Designing a helical minibinder for a putative pre-16S rRNA nuclease

A binder that covers a hydrophobic surface must also accommodate the charges around it. This site on a putative pre-16S rRNA nuclease from Ktedonobacteria posed that problem, with nonpolar side chains lying among acidic and basic ones. All structures and effects of sequence changes came from computer prediction, not measurement.

Target sequence: MARLIALDVGEARIGVAVCDASGFLASPYVTISVTRNDQQTWTEIQRIIDETDAEGLVVGLPISLDGQIHTQGQRIQSFAERLRSHITIPLTFWDERLSTVEAQRLLMQRGQDEGERRHSRGGRQRGKKRRRGQEIDALAAAVILQDYLDHHGK

Starting binder, 65 residues: PTEADARRLTALKDKITRHATQAVKAYRARPKVGGYTVDQLLVLYNDAFAEFMAFARMVEERDAQ

The predicted pose of the binder on its target:
Amino acid sequence: MARLIALDVGEARIGVAVCDASGFLASPYVTISVTRNDQQTWTEIQRIIDETDAEGLVVGLPISLDGQIHTQGQRIQSFAERLRSHITIPLTFWDERLSTVEAQRLLMQRGQDEGERRHSRGGRQRGKKRRRGQEIDALAAAVILQDYLDHHGK
Amino acid sequence: PTEADARRLTALKDKITRHATQAVKAYRARPKVGGYTVDQLLVLYNDAFAEFMAFARMVEERDAQ
């Protein structure tokens, strides 16, 4: 199995996730700040590719339910096409519609999950506020990557 | 890994994925609406992830003999 990374491309930040060599579980890796200097962004992505020994890169592509790619999807396509010539591994798009529909169905069953009762005594509470958006961006990339892995035999 | 081990790893992976998906949606759409906060979902995600890693490590050590 090849190790993969995935990108959740936003206007200000890019979430990055990685899977292990077996391709079974995706996890958040890091979030990159997007600057006006594209070269800096390409260099950071190639550095992550080198650090993780990734052999493939998955880019999430938001496609609306009517099958059209609107402005944000077009920006992501343009970003990915420019990125493709600056990295050493192949880049594949992954259609988030299929993942999103199933995830929405699971969320609509709220309260059916077994883990929602009292765990007991608590002791949580001090959530991290300032870095939450960066954590969520990398986690979103992990959701994208996990969906890809689950549809491609792992 | 035995067949039972594989089923448990898959179940934990699915649980991790469910909590991660829920946390992303709650943060980006309506973090203050619904019965669960983003913090609660992240705790559930982290707990499931830790359980997966501990069990996977145990299976790996047992199988390596």

The first design, I16L/F49Q, was predicted to bind far worse than the start. On binder helix 1, L16 still lay against target L25. On helix 2, F49 had covered target L25 and S27, whereas Q49 only grazed S27 and P28. Losing the ring was the likelier cause, though neither change was tested alone.

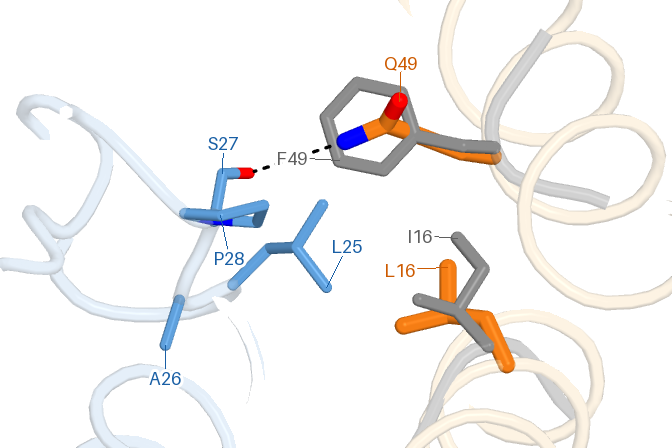
I16L/F49Q near target L25, S27 and P28, with old side chains gray, new ones orange and target residues blue. Only one of the repeated predictions is pictured each time, with dashes for its possible hydrogen bonds; the description keeps to bonds found in a majority of the models.

With K13L/R18M, predicted affinity decreased from the starting level. These helix 1 residues had formed salt bridges, K13 with target D150 and R18 with target D113, which neutral replacements could not make. The binder shifted, and its L9 and I16 lost their contacts with target F24 and L25.

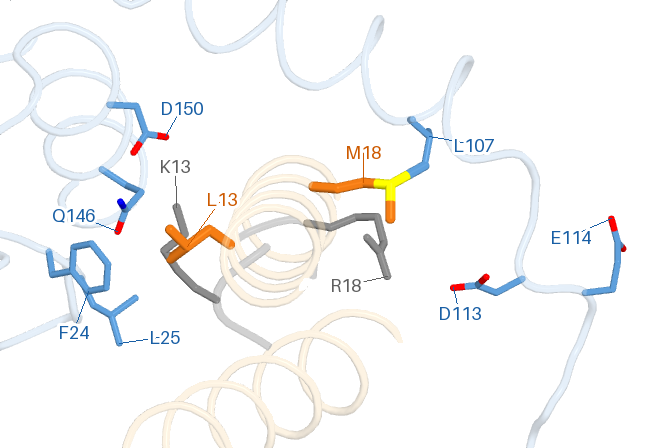
K13L/R18M with target F24, L107, D113, Q146 and D150.

L9Q/I16R was far less likely than the start to bind, by the model. Binder L9 and I16 had rested against target F24 and L25, a nonpolar loop patch that plausibly disfavored polar partners. The variant could not be placed reliably, so its contacts were unknown.

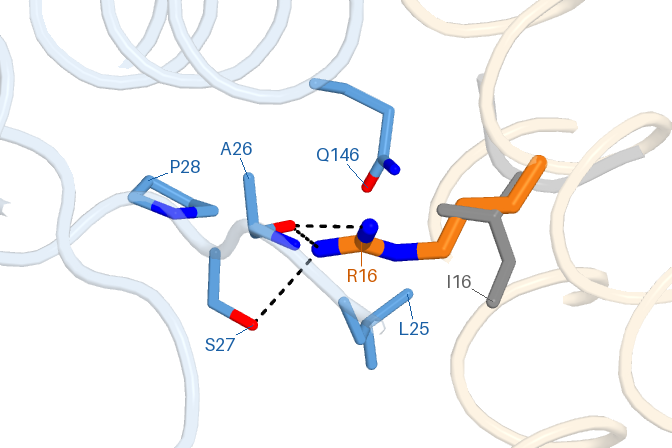
I16R near target L25, S27 and Q146.

Predicted binding was much weaker than the start for K13V/Q22F. Valine lacked the reach and charge that had paired K13 with target D150, and phenylalanine added bulk where Q22 had met target L107. Without a dependable modelled arrangement, neither explanation could be checked.

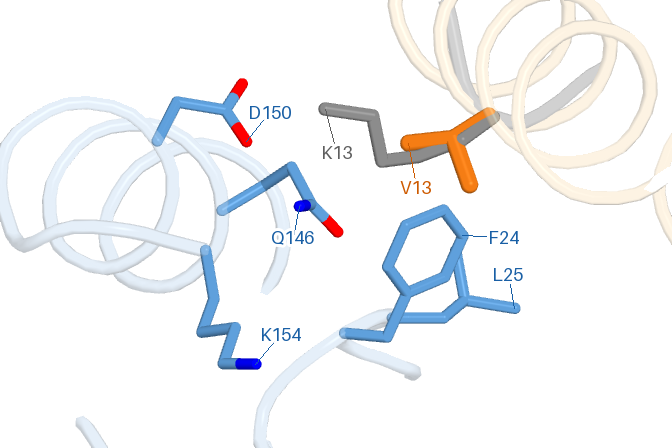
K13V laid onto the earlier design's pose, near target F24, Q146 and D150.

Q22L/Q40A increased predicted affinity, and this design replaced the start as the running best. L22 kept the contact with target L107, probably a better match for leucine than for an amide. On helix 2, A40 met target E116, where Q40 had no consistent partner. Either change could have helped, despite the loss of the salt bridge between binder R18 and target D113.

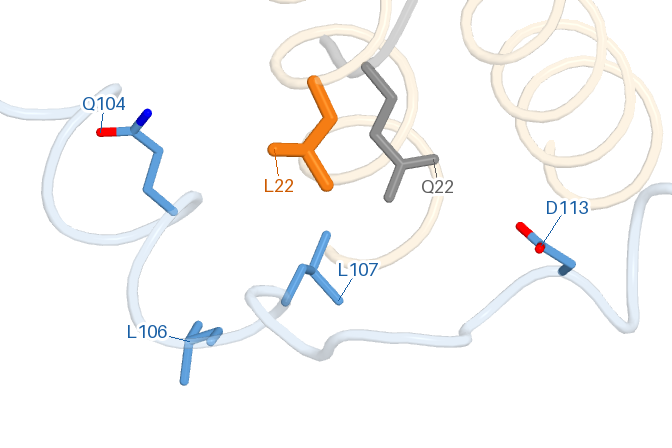
Q22L beside target L106 and L107.

Adding A29L/L42M strengthened predicted binding, and both changes were carried forward into the running best. L29 on helix 1 reached target L107, which alanine had not. M42 on helix 2 kept the contact with target R132 and added L139. Binder K25 and A26 also settled against target A103 and L107. The longer side chains may have filled open space, but their contributions were not separated.

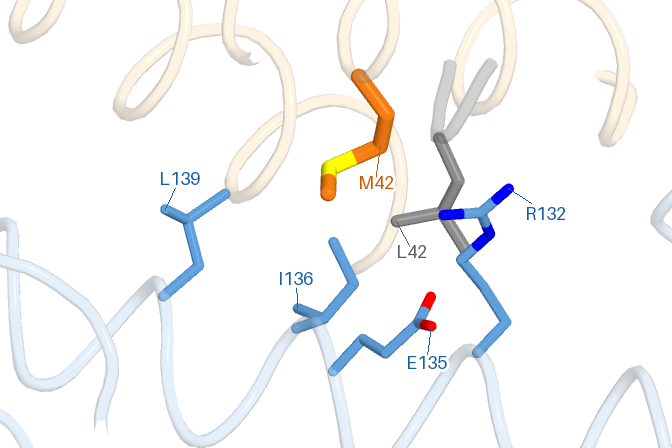
L42M among target R132, I136 and L139.

D39E/N46R left predicted affinity about level with the running best and was not kept. On helix 2, E39 formed the same salt bridge to target R132 as D39, suggesting that either acid would serve. Neither N46 nor R46 engaged the target consistently.

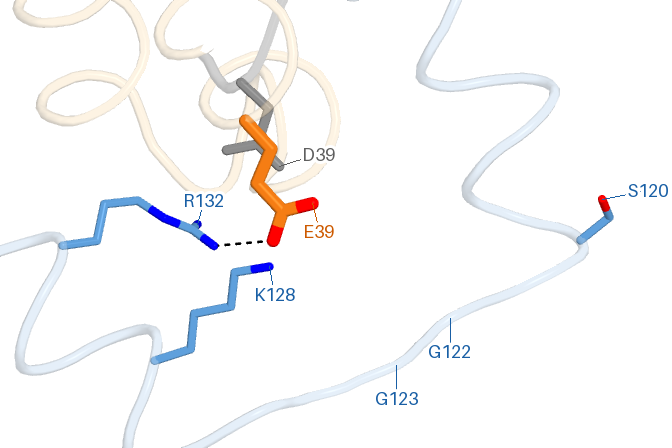
D39E near target K128 and R132.

T37W/Y45V was computed to be strongly unfavorable. On helix 2, T37 had touched target R110, and Y45 had lain against target L139. The binder now docked differently, with V45 out of contact and W37 on target A26, L139, A142 and V143. The new ring may have sought the nonpolar surface that tyrosine vacated.

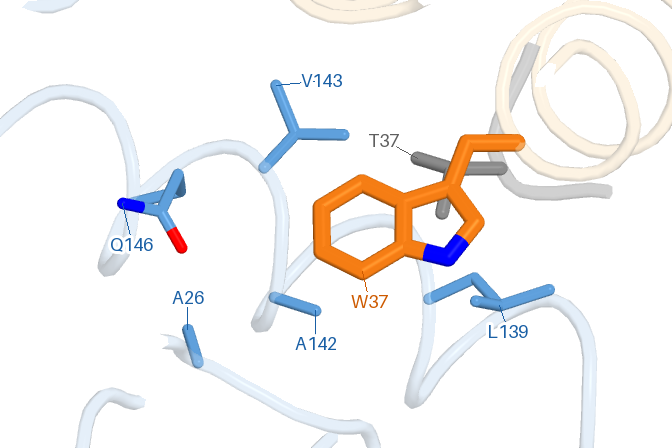
T37W near target A26, L139 and V143, with the old binder laid onto the new pose.

Predicted affinity fell sharply with I16Y/Y27E. Binder I16 had contacted target L25, while Y27 had spread across target R132, G133 and I136. The binder took a different position in which neither replacement held a contact. Glutamate might seem a natural partner for R132, but it probably could not replace the broad face of a ring.

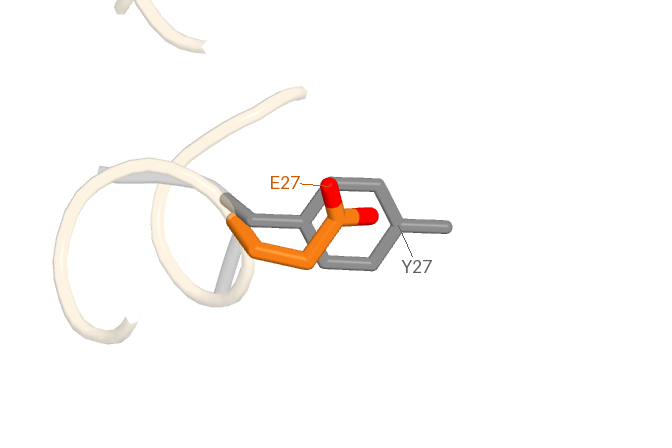
Y27E, with the old binder laid onto the new pose.

Y27W/T37K was predicted to bind about as well as the running best, which stayed in place. W27 covered target R132, G133 and I136 just as tyrosine had, supporting the idea that an aromatic face mattered there. K37 gave up threonine's contact with target R110 and only brushed L107 and Q112.

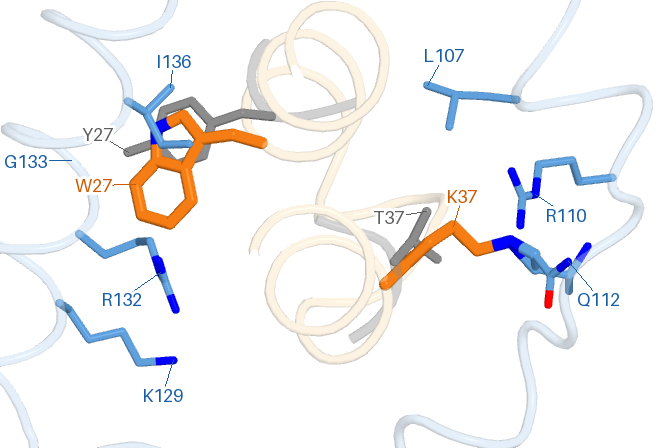
Y27W/T37K with target L107, R110, R132 and I136.

For I16D/G34A, predicted binding was weaker. D16 retained little of isoleucine's contact with target L25, and binder loop position 34 had no steady partner before or after. A short, charged side chain beside leucine was the more evident liability, although replacing glycine could also have strained the loop.

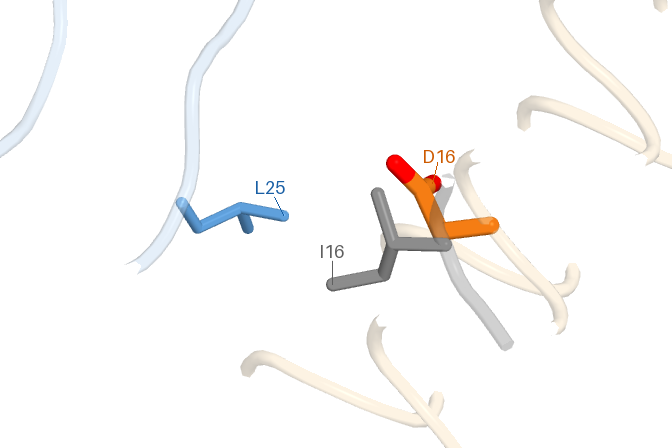
I16D beside target L25.

R18Q/Y36K made little difference to predicted affinity and was dropped. In the running best, R18 paired with target E102, and Y36 on helix 2 skimmed target E114, R117 and S120. Neither replacement kept those contacts, so they appeared dispensable, salt bridge included.

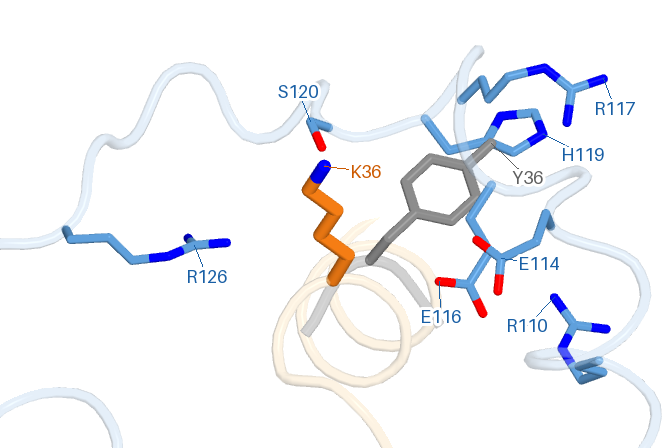
Y36K near target E114, R117 and S120.

R30G/F49H was computed to be roughly neutral and was not adopted. Binder R30 had only grazed target K129, and glycine lost that contact. H49 exchanged packing against target L25 and S27 for a hydrogen bond to S27, while the binder shifted and its L22 and K25 lost contacts. A ring able to hydrogen bond may have compensated.

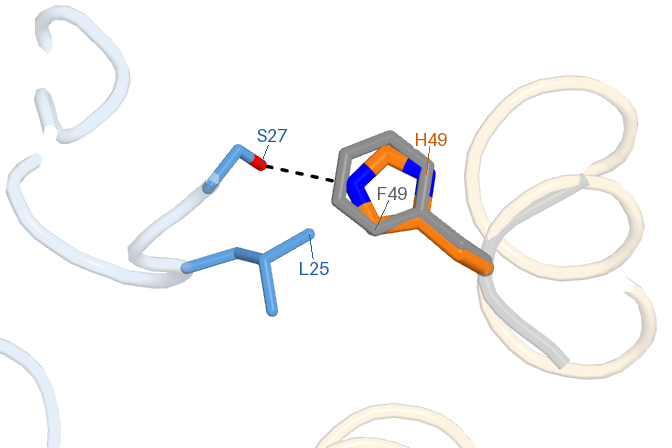
F49H near target L25 and S27, with the old binder laid onto the new pose.

By the model, L29I/V38S was about as likely to bind as the running best, which was retained. I29 no longer reached target L107, and S38 lost valine's faint contacts with target R132 and I136. New packing by binder R18, T21 and R28, against target L106, A103 and I136 respectively, may have offset the losses.

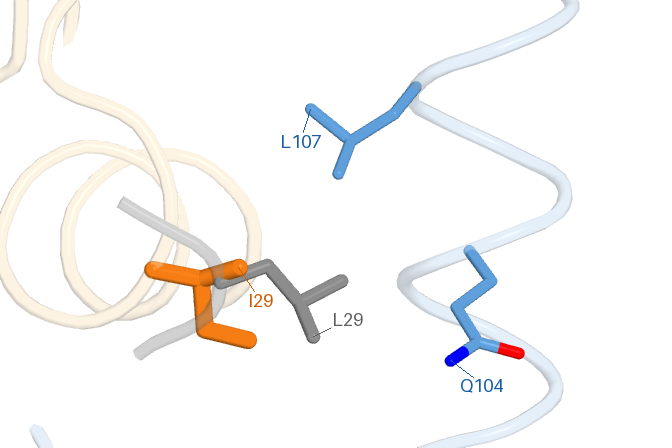
L29I near target Q104 and L107.

K13M/F49Q brought a large decrease in predicted affinity. M13 still touched target F24 but lost Q146 and the D150 salt bridge, while Q49 left target L25 and scarcely reached S27. The binder shifted, separating its L9 from target F24 and its T17 from target Q146. Both changes probably loosened the same end of the interface.

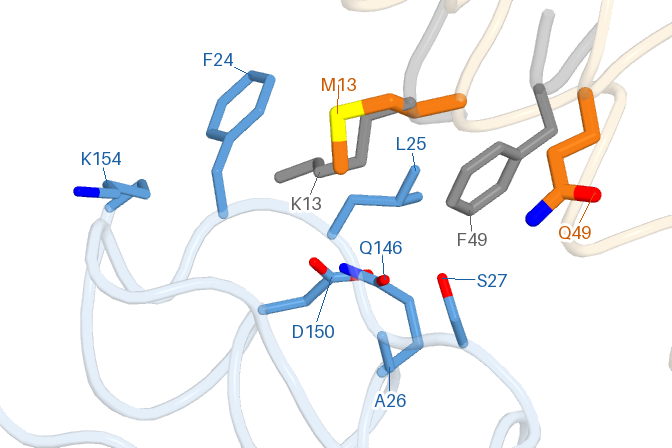
K13M/F49Q with target F24, L25, S27, Q146 and D150.

L22W/T37W was predicted to bind worse. In the running best, L22 sat against target E102, A103 and L106, and W22 kept only the latter two. W37 held target R110 and added G111, but binder K25 came away from target L98. The large rings may have disturbed the fit, though the contacts did not clearly explain the result.

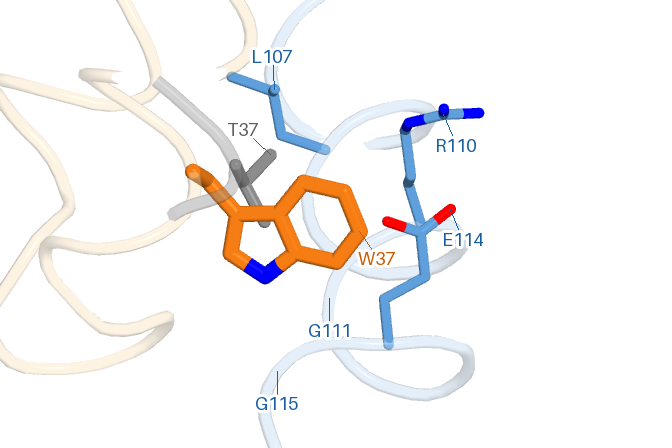
T37W near target R110 and G111.

The best design overall was Q22L/A29L/Q40A/L42M, predicted to bind far better than the start and with a confidently modelled interface.

Final sequence: PTEADARRLTALKDKITRHATLAVKAYRLRPKVGGYTVDALMVLYNDAFAEFMAFARMVEERDAQ

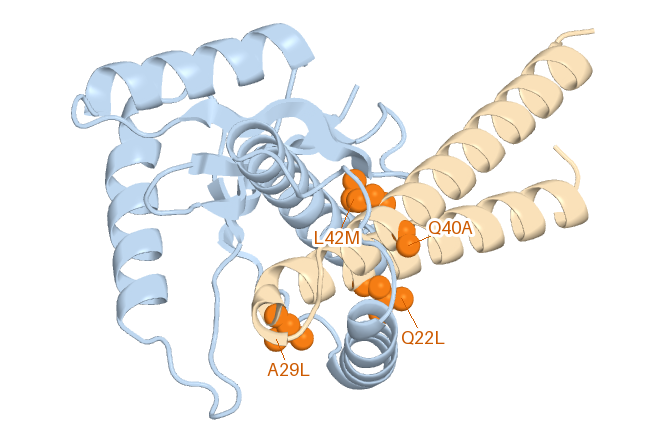
The final complex, with the target pale blue, the binder pale orange and side chains that differ from the start as orange spheres.

Because changes came in pairs, preferences at single positions remained inferences. At one end of the site, the predictions favored nonpolar cover for target F24 and L25 from binder L9, I16, F49 and F52, with histidine tolerated at 49, and K13 reaching target D150. Along the target helix bearing A103 and L107, they favored leucine at binder position 22 and leucine or isoleucine at 29. Around target R132, I136 and L139, they favored an aromatic ring at binder position 27, an acid at 39, and packing from M42 and Y45. Binder V24 on target I136 and L139, and R28 paired with target D8 and D137, also sat in the interface but were never varied.

The predictions disfavored designs that removed the charge at binder position 13, put polar residues at 16 or glutamine at 49, stripped the ring from 27 or 45, or introduced bulky aromatics at 22 or 37.